The starting design was an 87-residue minibinder that laid its β-sheet against the helices of a PadR family DNA-binding transcriptional regulator from Polymorphobacter multimanifer. All structures, gains, losses and ties described here were estimated by computation, not measured.

Target sequence: MRSRKPSPQTVRVLAALLARAADWRYGYELTKEIGLPSGTLYPVLMRLADQGLLDAEWRASDRPGAPPRHAYRLSRTGVAFALASVDAAAATNTLPGATLA

Starting binder sequence: GSPYITERVERDFEELIREVERELGVKFEEQADLVYSPYREGRSIILILKEYKKRPGVIVLFFNIPPEDQRKVMKLVRRFLRKVRAQ

Predicted structure:
Amino acid sequence: MRSRKPSPQTVRVLAALLARAADWRYGYELTKEIGLPSGTLYPVLMRLADQGLLDAEWRASDRPGAPPRHAYRLSRTGVAFALASVDAAAATNTLPGATLA
Amino acid sequence: GSPYITERVERDFEELIREVERELGVKFEEQADLVYSPYREGRSIILILKEYKKRPGVIVLFFNIPPEDQRKVMKLVRRFLRKVRAQ
Repeated sequence: MRSRKPSPQTVRVLAALLARAADWRYGYELTKEIGLPSGTLYPVLMRLADQGLLDAEWRASDRPGAPPRHAYRLSRTGVAFALASVDAAAATNTLPGATLA
Repeated sequence: GSPYITERVERDFEELIREVERELGVKFEEQADLVYSPYREGRSIILILKEYKKRPGVIVLFFNIPPEDQRKVMKLVRRFLRKVRAQ
């Protein structure tokens, strides 16, 4: 895995996944939680998955007639990366909405 | 490990978590040093215990939490910090 300082948006995505690390999360849920449009969020998720920081699982929809969609969660490496990223961003005051007291 | 995050500080942090649960009527699950809050409609609270400037500190992150609830949480966090930093 190659380490690179993630953008504030990416850190917020990692934090949201970290908040419920045991749960598989759909992108539509994350757009609502984080306030990012799908056109911004899905490229971030795909890039994180390509880096091995997310596990992705194809799941059939539980709504009749709806298409299947990917669910995401942090991989074990992803959890460590997310913790380090949140810590670093909070320490440098570069994560909007975070408070380090 | 940090010499500033003792077992006593960790126990007091766990009590802070229970206080937040009672205040907001939520349940938390530990994700390493993180707290997970099951909820509906895309709401989350993250609390991370860490060392900051050679003292115990807490990172707090809110996702879609009403300002009133944010204030309640921050009041509890600040009380915890005063307690553990006075030692």

The binder's fourth strand paired with the target's tail, Val58 and Val60 making backbone hydrogen bonds to target Ala101 and Thr99. Binder Ile46, Ile59 and Phe63 rested on target helices, and Lys50 formed a salt bridge with target Asp87. This was the first working design, against which edits to the binder were compared.

The first trial changed Tyr4 to Trp, Gly42 to Arg and Phe63 to Gln. Tyr4 had no steady contact, Gly42 grazed target Glu33, and Phe63 lay against target Arg12, Ala15, Ala16, Glu33 and Ile34. The combination was predicted to be deleterious. Arg42 reached target Lys32 and Glu33, but Gln63 made only glancing contacts and Trp4 none that lasted. No single edit could be blamed.

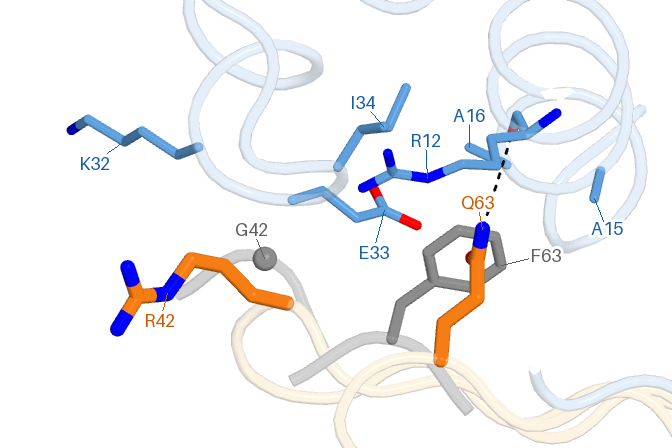
Phe63 to Gln and Gly42 to Arg near target Ala15, Lys32 and Glu33, with old side chains gray, new ones orange and target residues blue. In every panel, a dashed line is a polar contact in that particular model; the description keeps to bonds found in a majority of the models.

Phe63 to Gln was then tried alone, removing the ring from that same patch. It was predicted to be neutral and was not kept. Gln63 hydrogen-bonded to the backbone of target Glu33, which perhaps offset the lost packing.

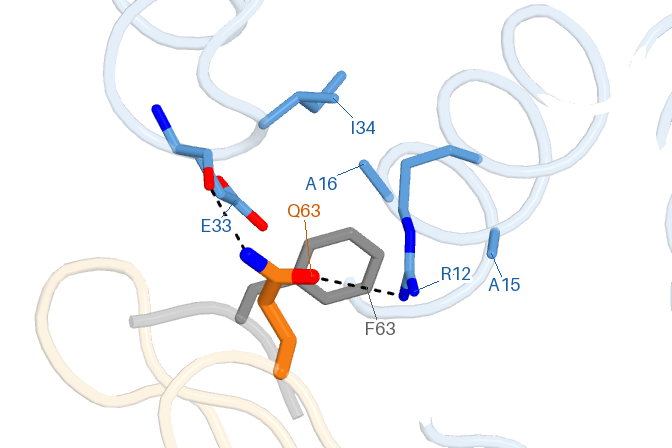
Phe63 to Gln beside target Arg12, Ala15, Ala16, Glu33 and Ile34.

Ile46 to Val shortened a third-strand side chain that touched target Ala15 and Ala19. The predicted effect was neutral, and Ile stayed. Val46 retained only Ala19, suggesting that a smaller branched hydrophobic residue could suffice.

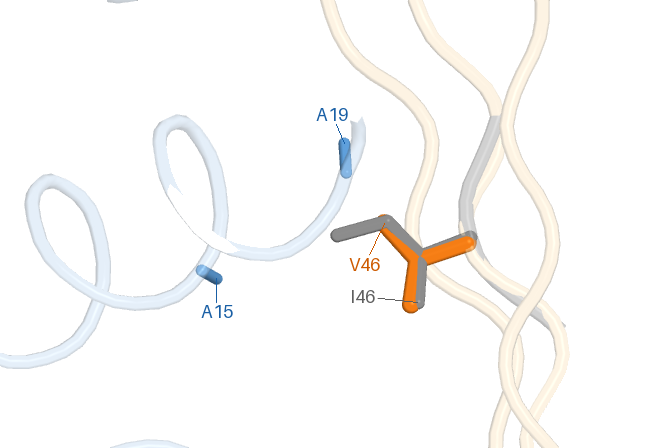
Ile46 to Val beside target Ala15 and Ala19.

Pro38 to Ser altered a second-strand residue with no steady target contact. This was predicted to be strongly beneficial, and the variant became the working design. Ser38 made no steady contact either, and binder Ser44 lost its hydrogen bond to target Glu33, so the contacts did not explain the gain. Proline lacks a backbone NH and fits strands poorly; replacing it may have let the sheet settle.

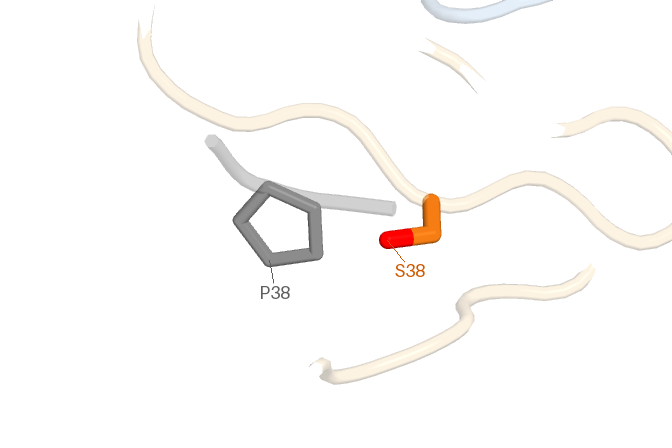
Pro38 to Ser, with the earlier binder laid onto the variant's pose and no target residue near enough to draw.

The next trial combined Gly42 to Arg, Ile59 to Leu and Phe63 to Gln. Gly42 skimmed target Glu33, Ile59 touched target Val86, Asp87 and Ala90, and Phe63 covered target Arg12, Ala15 and Ala16. Predicted to be beneficial, all three were carried forward. Arg42 packed against target Glu33 and Lys32, despite sharing the lysine's charge. Leu59 traded Ala90 for target Leu100, and Gln63 bonded to the Glu33 backbone. Better fit at both ends of the interface may have helped, but the credit could not be divided.

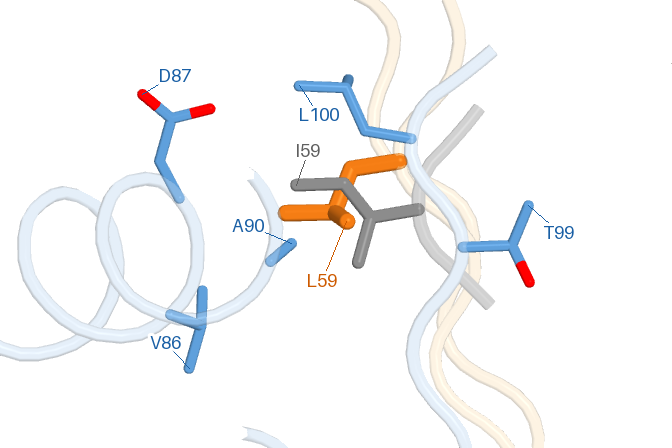
Ile59 to Leu among target Val86, Asp87, Ala90 and Leu100.

Tyr39 to His, Arg42 to Met and Lys50 to Gln followed. Tyr39 had touched target Arg20 and hydrogen-bonded to Glu33, Arg42 had met target Lys32 and Glu33, and Lys50 had paired with target Asp87. The set was predicted to be strongly deleterious, yielding no reliable model of the complex. Removing two positive charges near acidic target residues was a plausible cause, though the loss of the tyrosine could also have mattered.

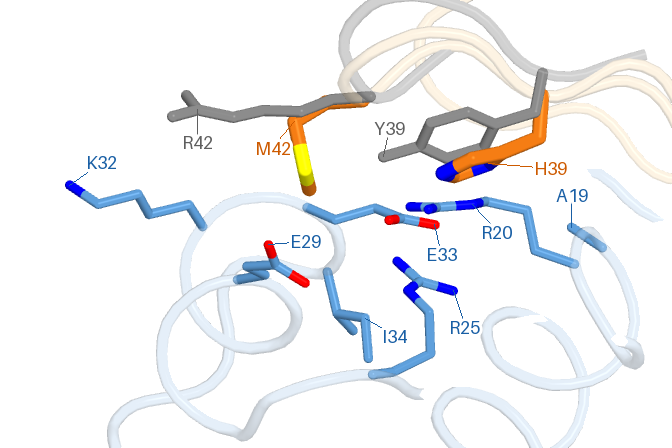
Tyr39 to His and Arg42 to Met, laid onto the working design's pose near target Arg20, Lys32 and Glu33.

Phe62 to Leu changed a fourth-strand residue whose backbone bonded to target Gly97. The edit was predicted to be deleterious. That bond survived, while binder Asn64 lost its bond to the backbone of target Glu33 and binder Gln31 gained one to target Ala22. These shifts offered no clear explanation.

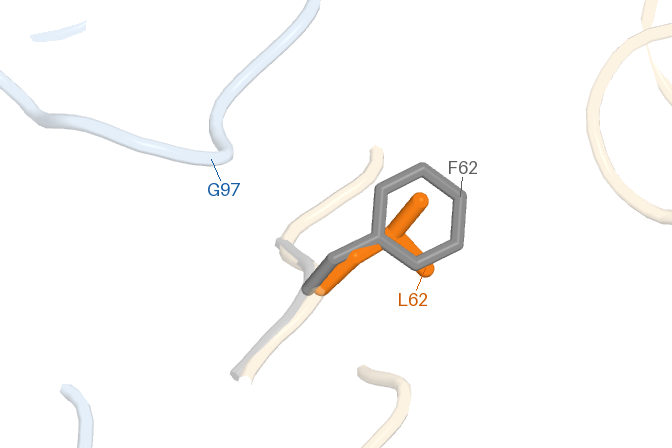
Phe62 to Leu beside target Gly97.

Another trial changed Lys50 to Met, Leu61 to Lys and Leu81 to Ala. Their respective target partners had been Asp87, the Val86 and Ala98 pair, and Ala101. Together they were predicted to be strongly deleterious. The binder adopted a different pose, with Met50 on target Gly39 and Pro43, Lys61 salt-bridged to target Asp50, and Ala81 without steady contact. Losing the original salt bridge while placing a charge on a hydrophobic patch probably disfavored the old arrangement.

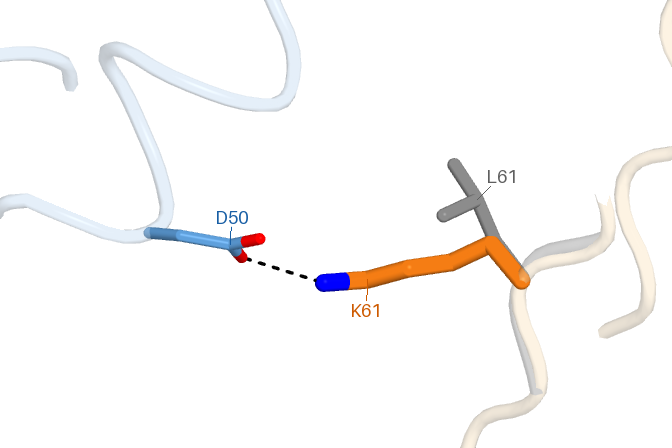
Leu61 to Lys near target Asp50, with the earlier binder laid onto the variant's pose.

Ser37 to Leu replaced a small residue that sat against target Ala19 and hydrogen-bonded to its backbone. The prediction was strongly deleterious, and the binder could not be placed with confidence. Leucine has no hydroxyl and was probably too large for so close an approach.

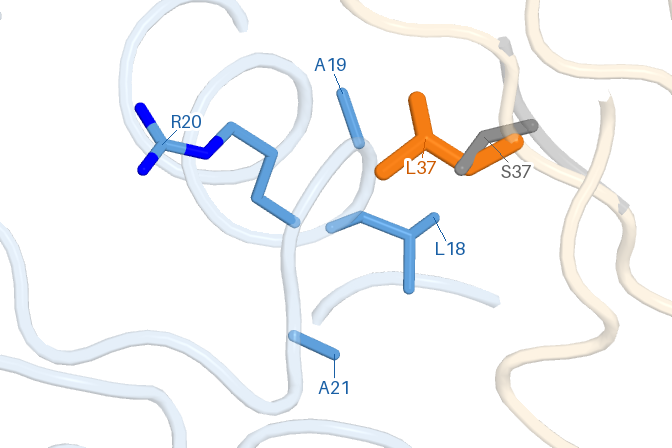
Ser37 to Leu, laid onto the working design's pose near target Leu18, Ala19 and Arg20.

Val60 to Ser edited a residue paired through its backbone with target Thr99. This too was predicted to be strongly deleterious, with no dependable pose. Serine could in principle make the same bond, but valine favors strands and may have braced the binder's own fold.

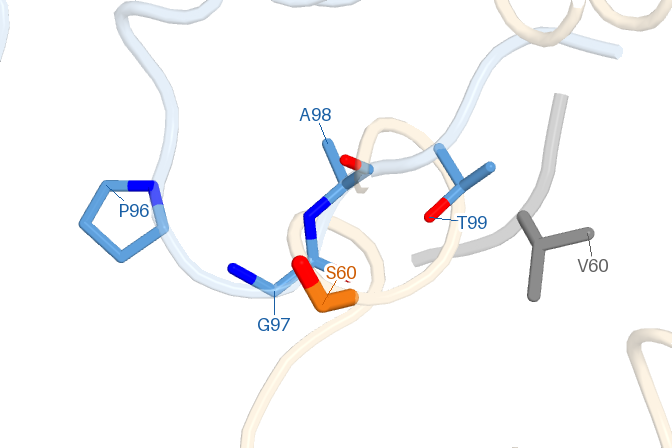
Val60 to Ser, laid onto the working design's pose beside target Ala98 and Thr99.

Gln31 to Met, Tyr52 to Phe and Phe62 to Gln were tried together. Gln31 had touched target Ala19 and Arg20 and bonded to the Ala21 backbone; Tyr52 had rested on target Leu100 and Ala101; Phe62 had paired with target Gly97. The trio was predicted to be strongly deleterious. Phe52 and Gln62 preserved their contacts, but Met31 moved to target Leu18, and binder Ser37 stopped packing against Ala19. This pointed toward position 31 without isolating it.

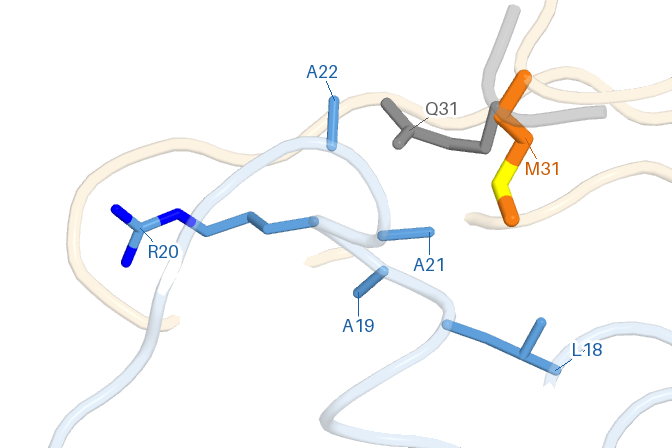
Gln31 to Met near target Leu18, Ala19, Arg20 and Ala21.

Gln31 to Tyr, on its own, changed the same first-strand neighbor of target Ala19, Arg20 and Ala21. It was predicted to be deleterious. Tyr31 touched only Ala21 and made no hydrogen bond. Like methionine, it lacked the amide that seemed to suit this exposed target backbone.

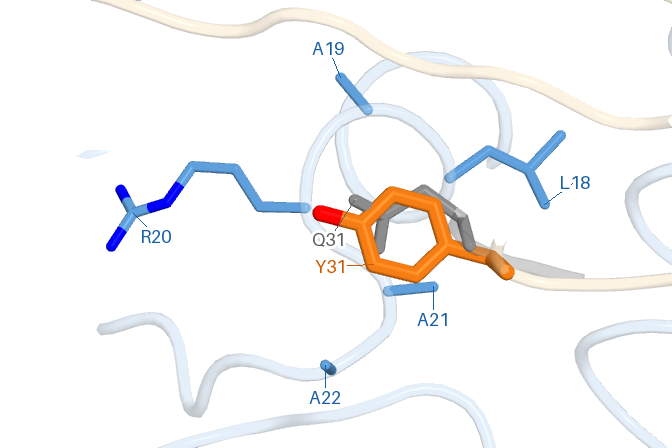
Gln31 to Tyr near target Ala19, Arg20 and Ala21.

Ile46 to His altered a residue that by now lay on target Leu18 and Ala19. A strongly deleterious effect was predicted, and no convincing pose emerged. A polar ring probably fitted badly on a nonpolar patch that had accepted both Ile and Val.

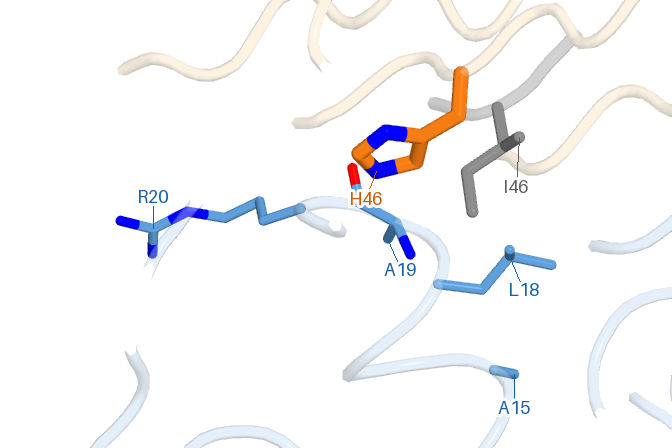
Ile46 to His, laid onto the working design's pose near target Ala15, Leu18 and Ala19.

Arg42 to Gly and Leu59 to Ile, both reversions, were combined with Tyr52 to Arg. Arg42 had touched target Lys32 and Glu33, Leu59 target Val86, Asp87 and Leu100, and Tyr52 target Leu100 and Ala101. The result was predicted to be deleterious. Arg52 formed a salt bridge with Asp87 but left Ala101, Gly42 only brushed Glu33, and Ile59 kept just Asp87. The new ion pair apparently did not repay the lost packing.

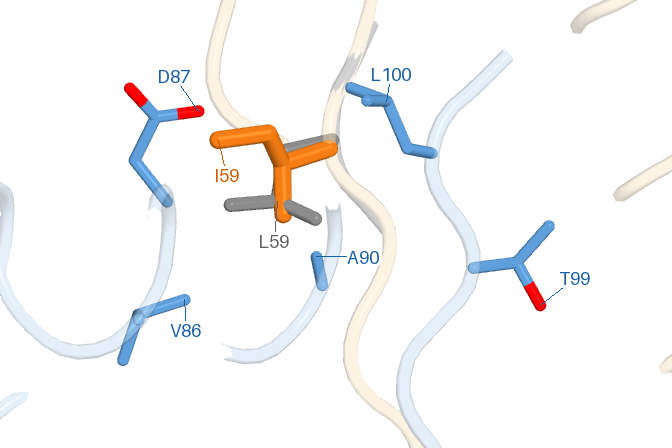
Leu59 to Ile among target Val86, Asp87 and Leu100.

Phe62 to Asn revisited the backbone partner of target Gly97. It was predicted to be neutral and was not adopted. The bond persisted, so the ring seemed dispensable, although the contacts did not show why Asn was tolerated when Leu was not.

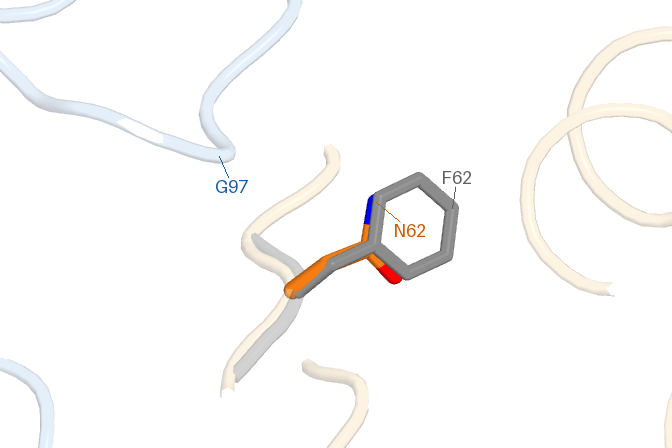
Phe62 to Asn beside target Gly97.

Leu59 to Tyr enlarged the side chain lying among target Val86, Asp87 and Leu100. The edit was predicted to be strongly deleterious and left the binder's placement uncertain. The ring was probably too bulky for the space between the target's helix and tail.

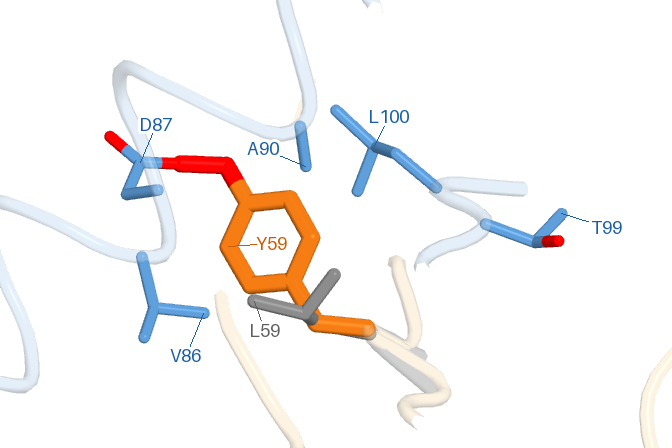
Leu59 to Tyr, laid onto the working design's pose among target Val86, Asp87 and Leu100.

Leu59 to Val shrank the side chain facing those same residues. It was predicted to be deleterious. Val59 only grazed its target neighbors, and binder Tyr52 lost contact with target Ala101. Valine seemed too short to fill a space that leucine fitted.

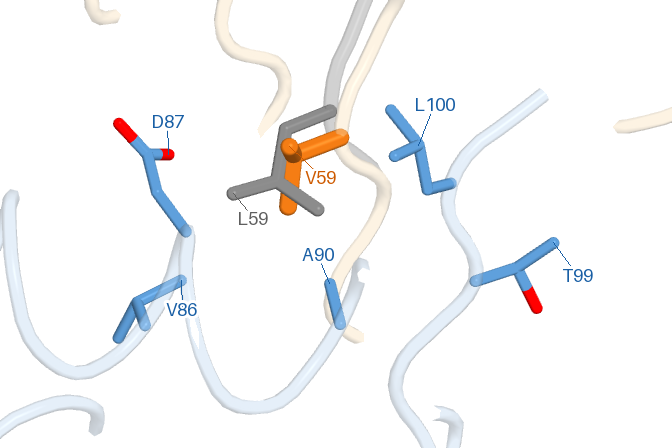
Leu59 to Val among target Val86, Asp87, Ala90 and Leu100.

The best design overall carried Pro38 to Ser, Gly42 to Arg, Ile59 to Leu and Phe63 to Gln. Together these were predicted to be strongly beneficial relative to the start, and the interface was modelled with confidence.

Final binder sequence: GSPYITERVERDFEELIREVERELGVKFEEQADLVYSSYRERRSIILILKEYKKRPGVLVLFQNIPPEDQRKVMKLVRRFLRKVRAQ

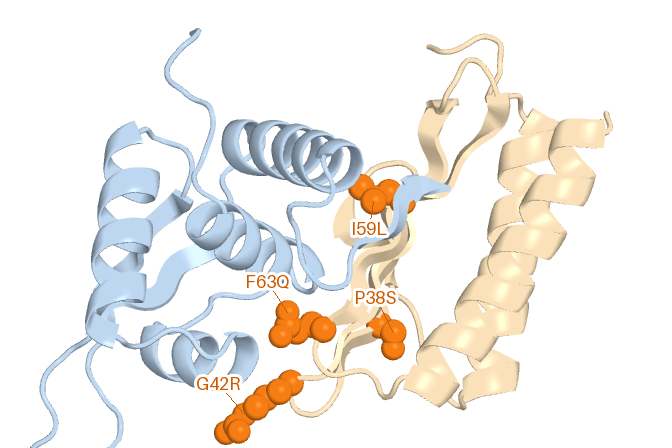
The final complex, with the target pale blue, the binder pale orange and side chains that differ from the start as orange spheres.

For this target, the predictions favored a binder strand pairing through positions 58, 60 and 62 with target Ala101, Thr99 and Gly97. They favored Val over Ser at 60, Phe or Asn over Leu at 62, and Ser over Pro in the sheet at 38. Packing called for Leu at 59, rather than the shorter Val or bulkier Tyr, and for Ile or Val at 46 rather than a polar ring. Near target Ala19 to Ala21, the preferred binder residues were Gln31 and the small Ser37, both hydrogen-bonding to backbone, and larger or more hydrophobic replacements were best avoided. With less certainty, because the evidence came largely from combined edits, the predictions also favored binder Lys50 opposite target Asp87, an uncharged Leu61 on target Val86, and binder Tyr39, Arg42 and Gln63 around target Glu33.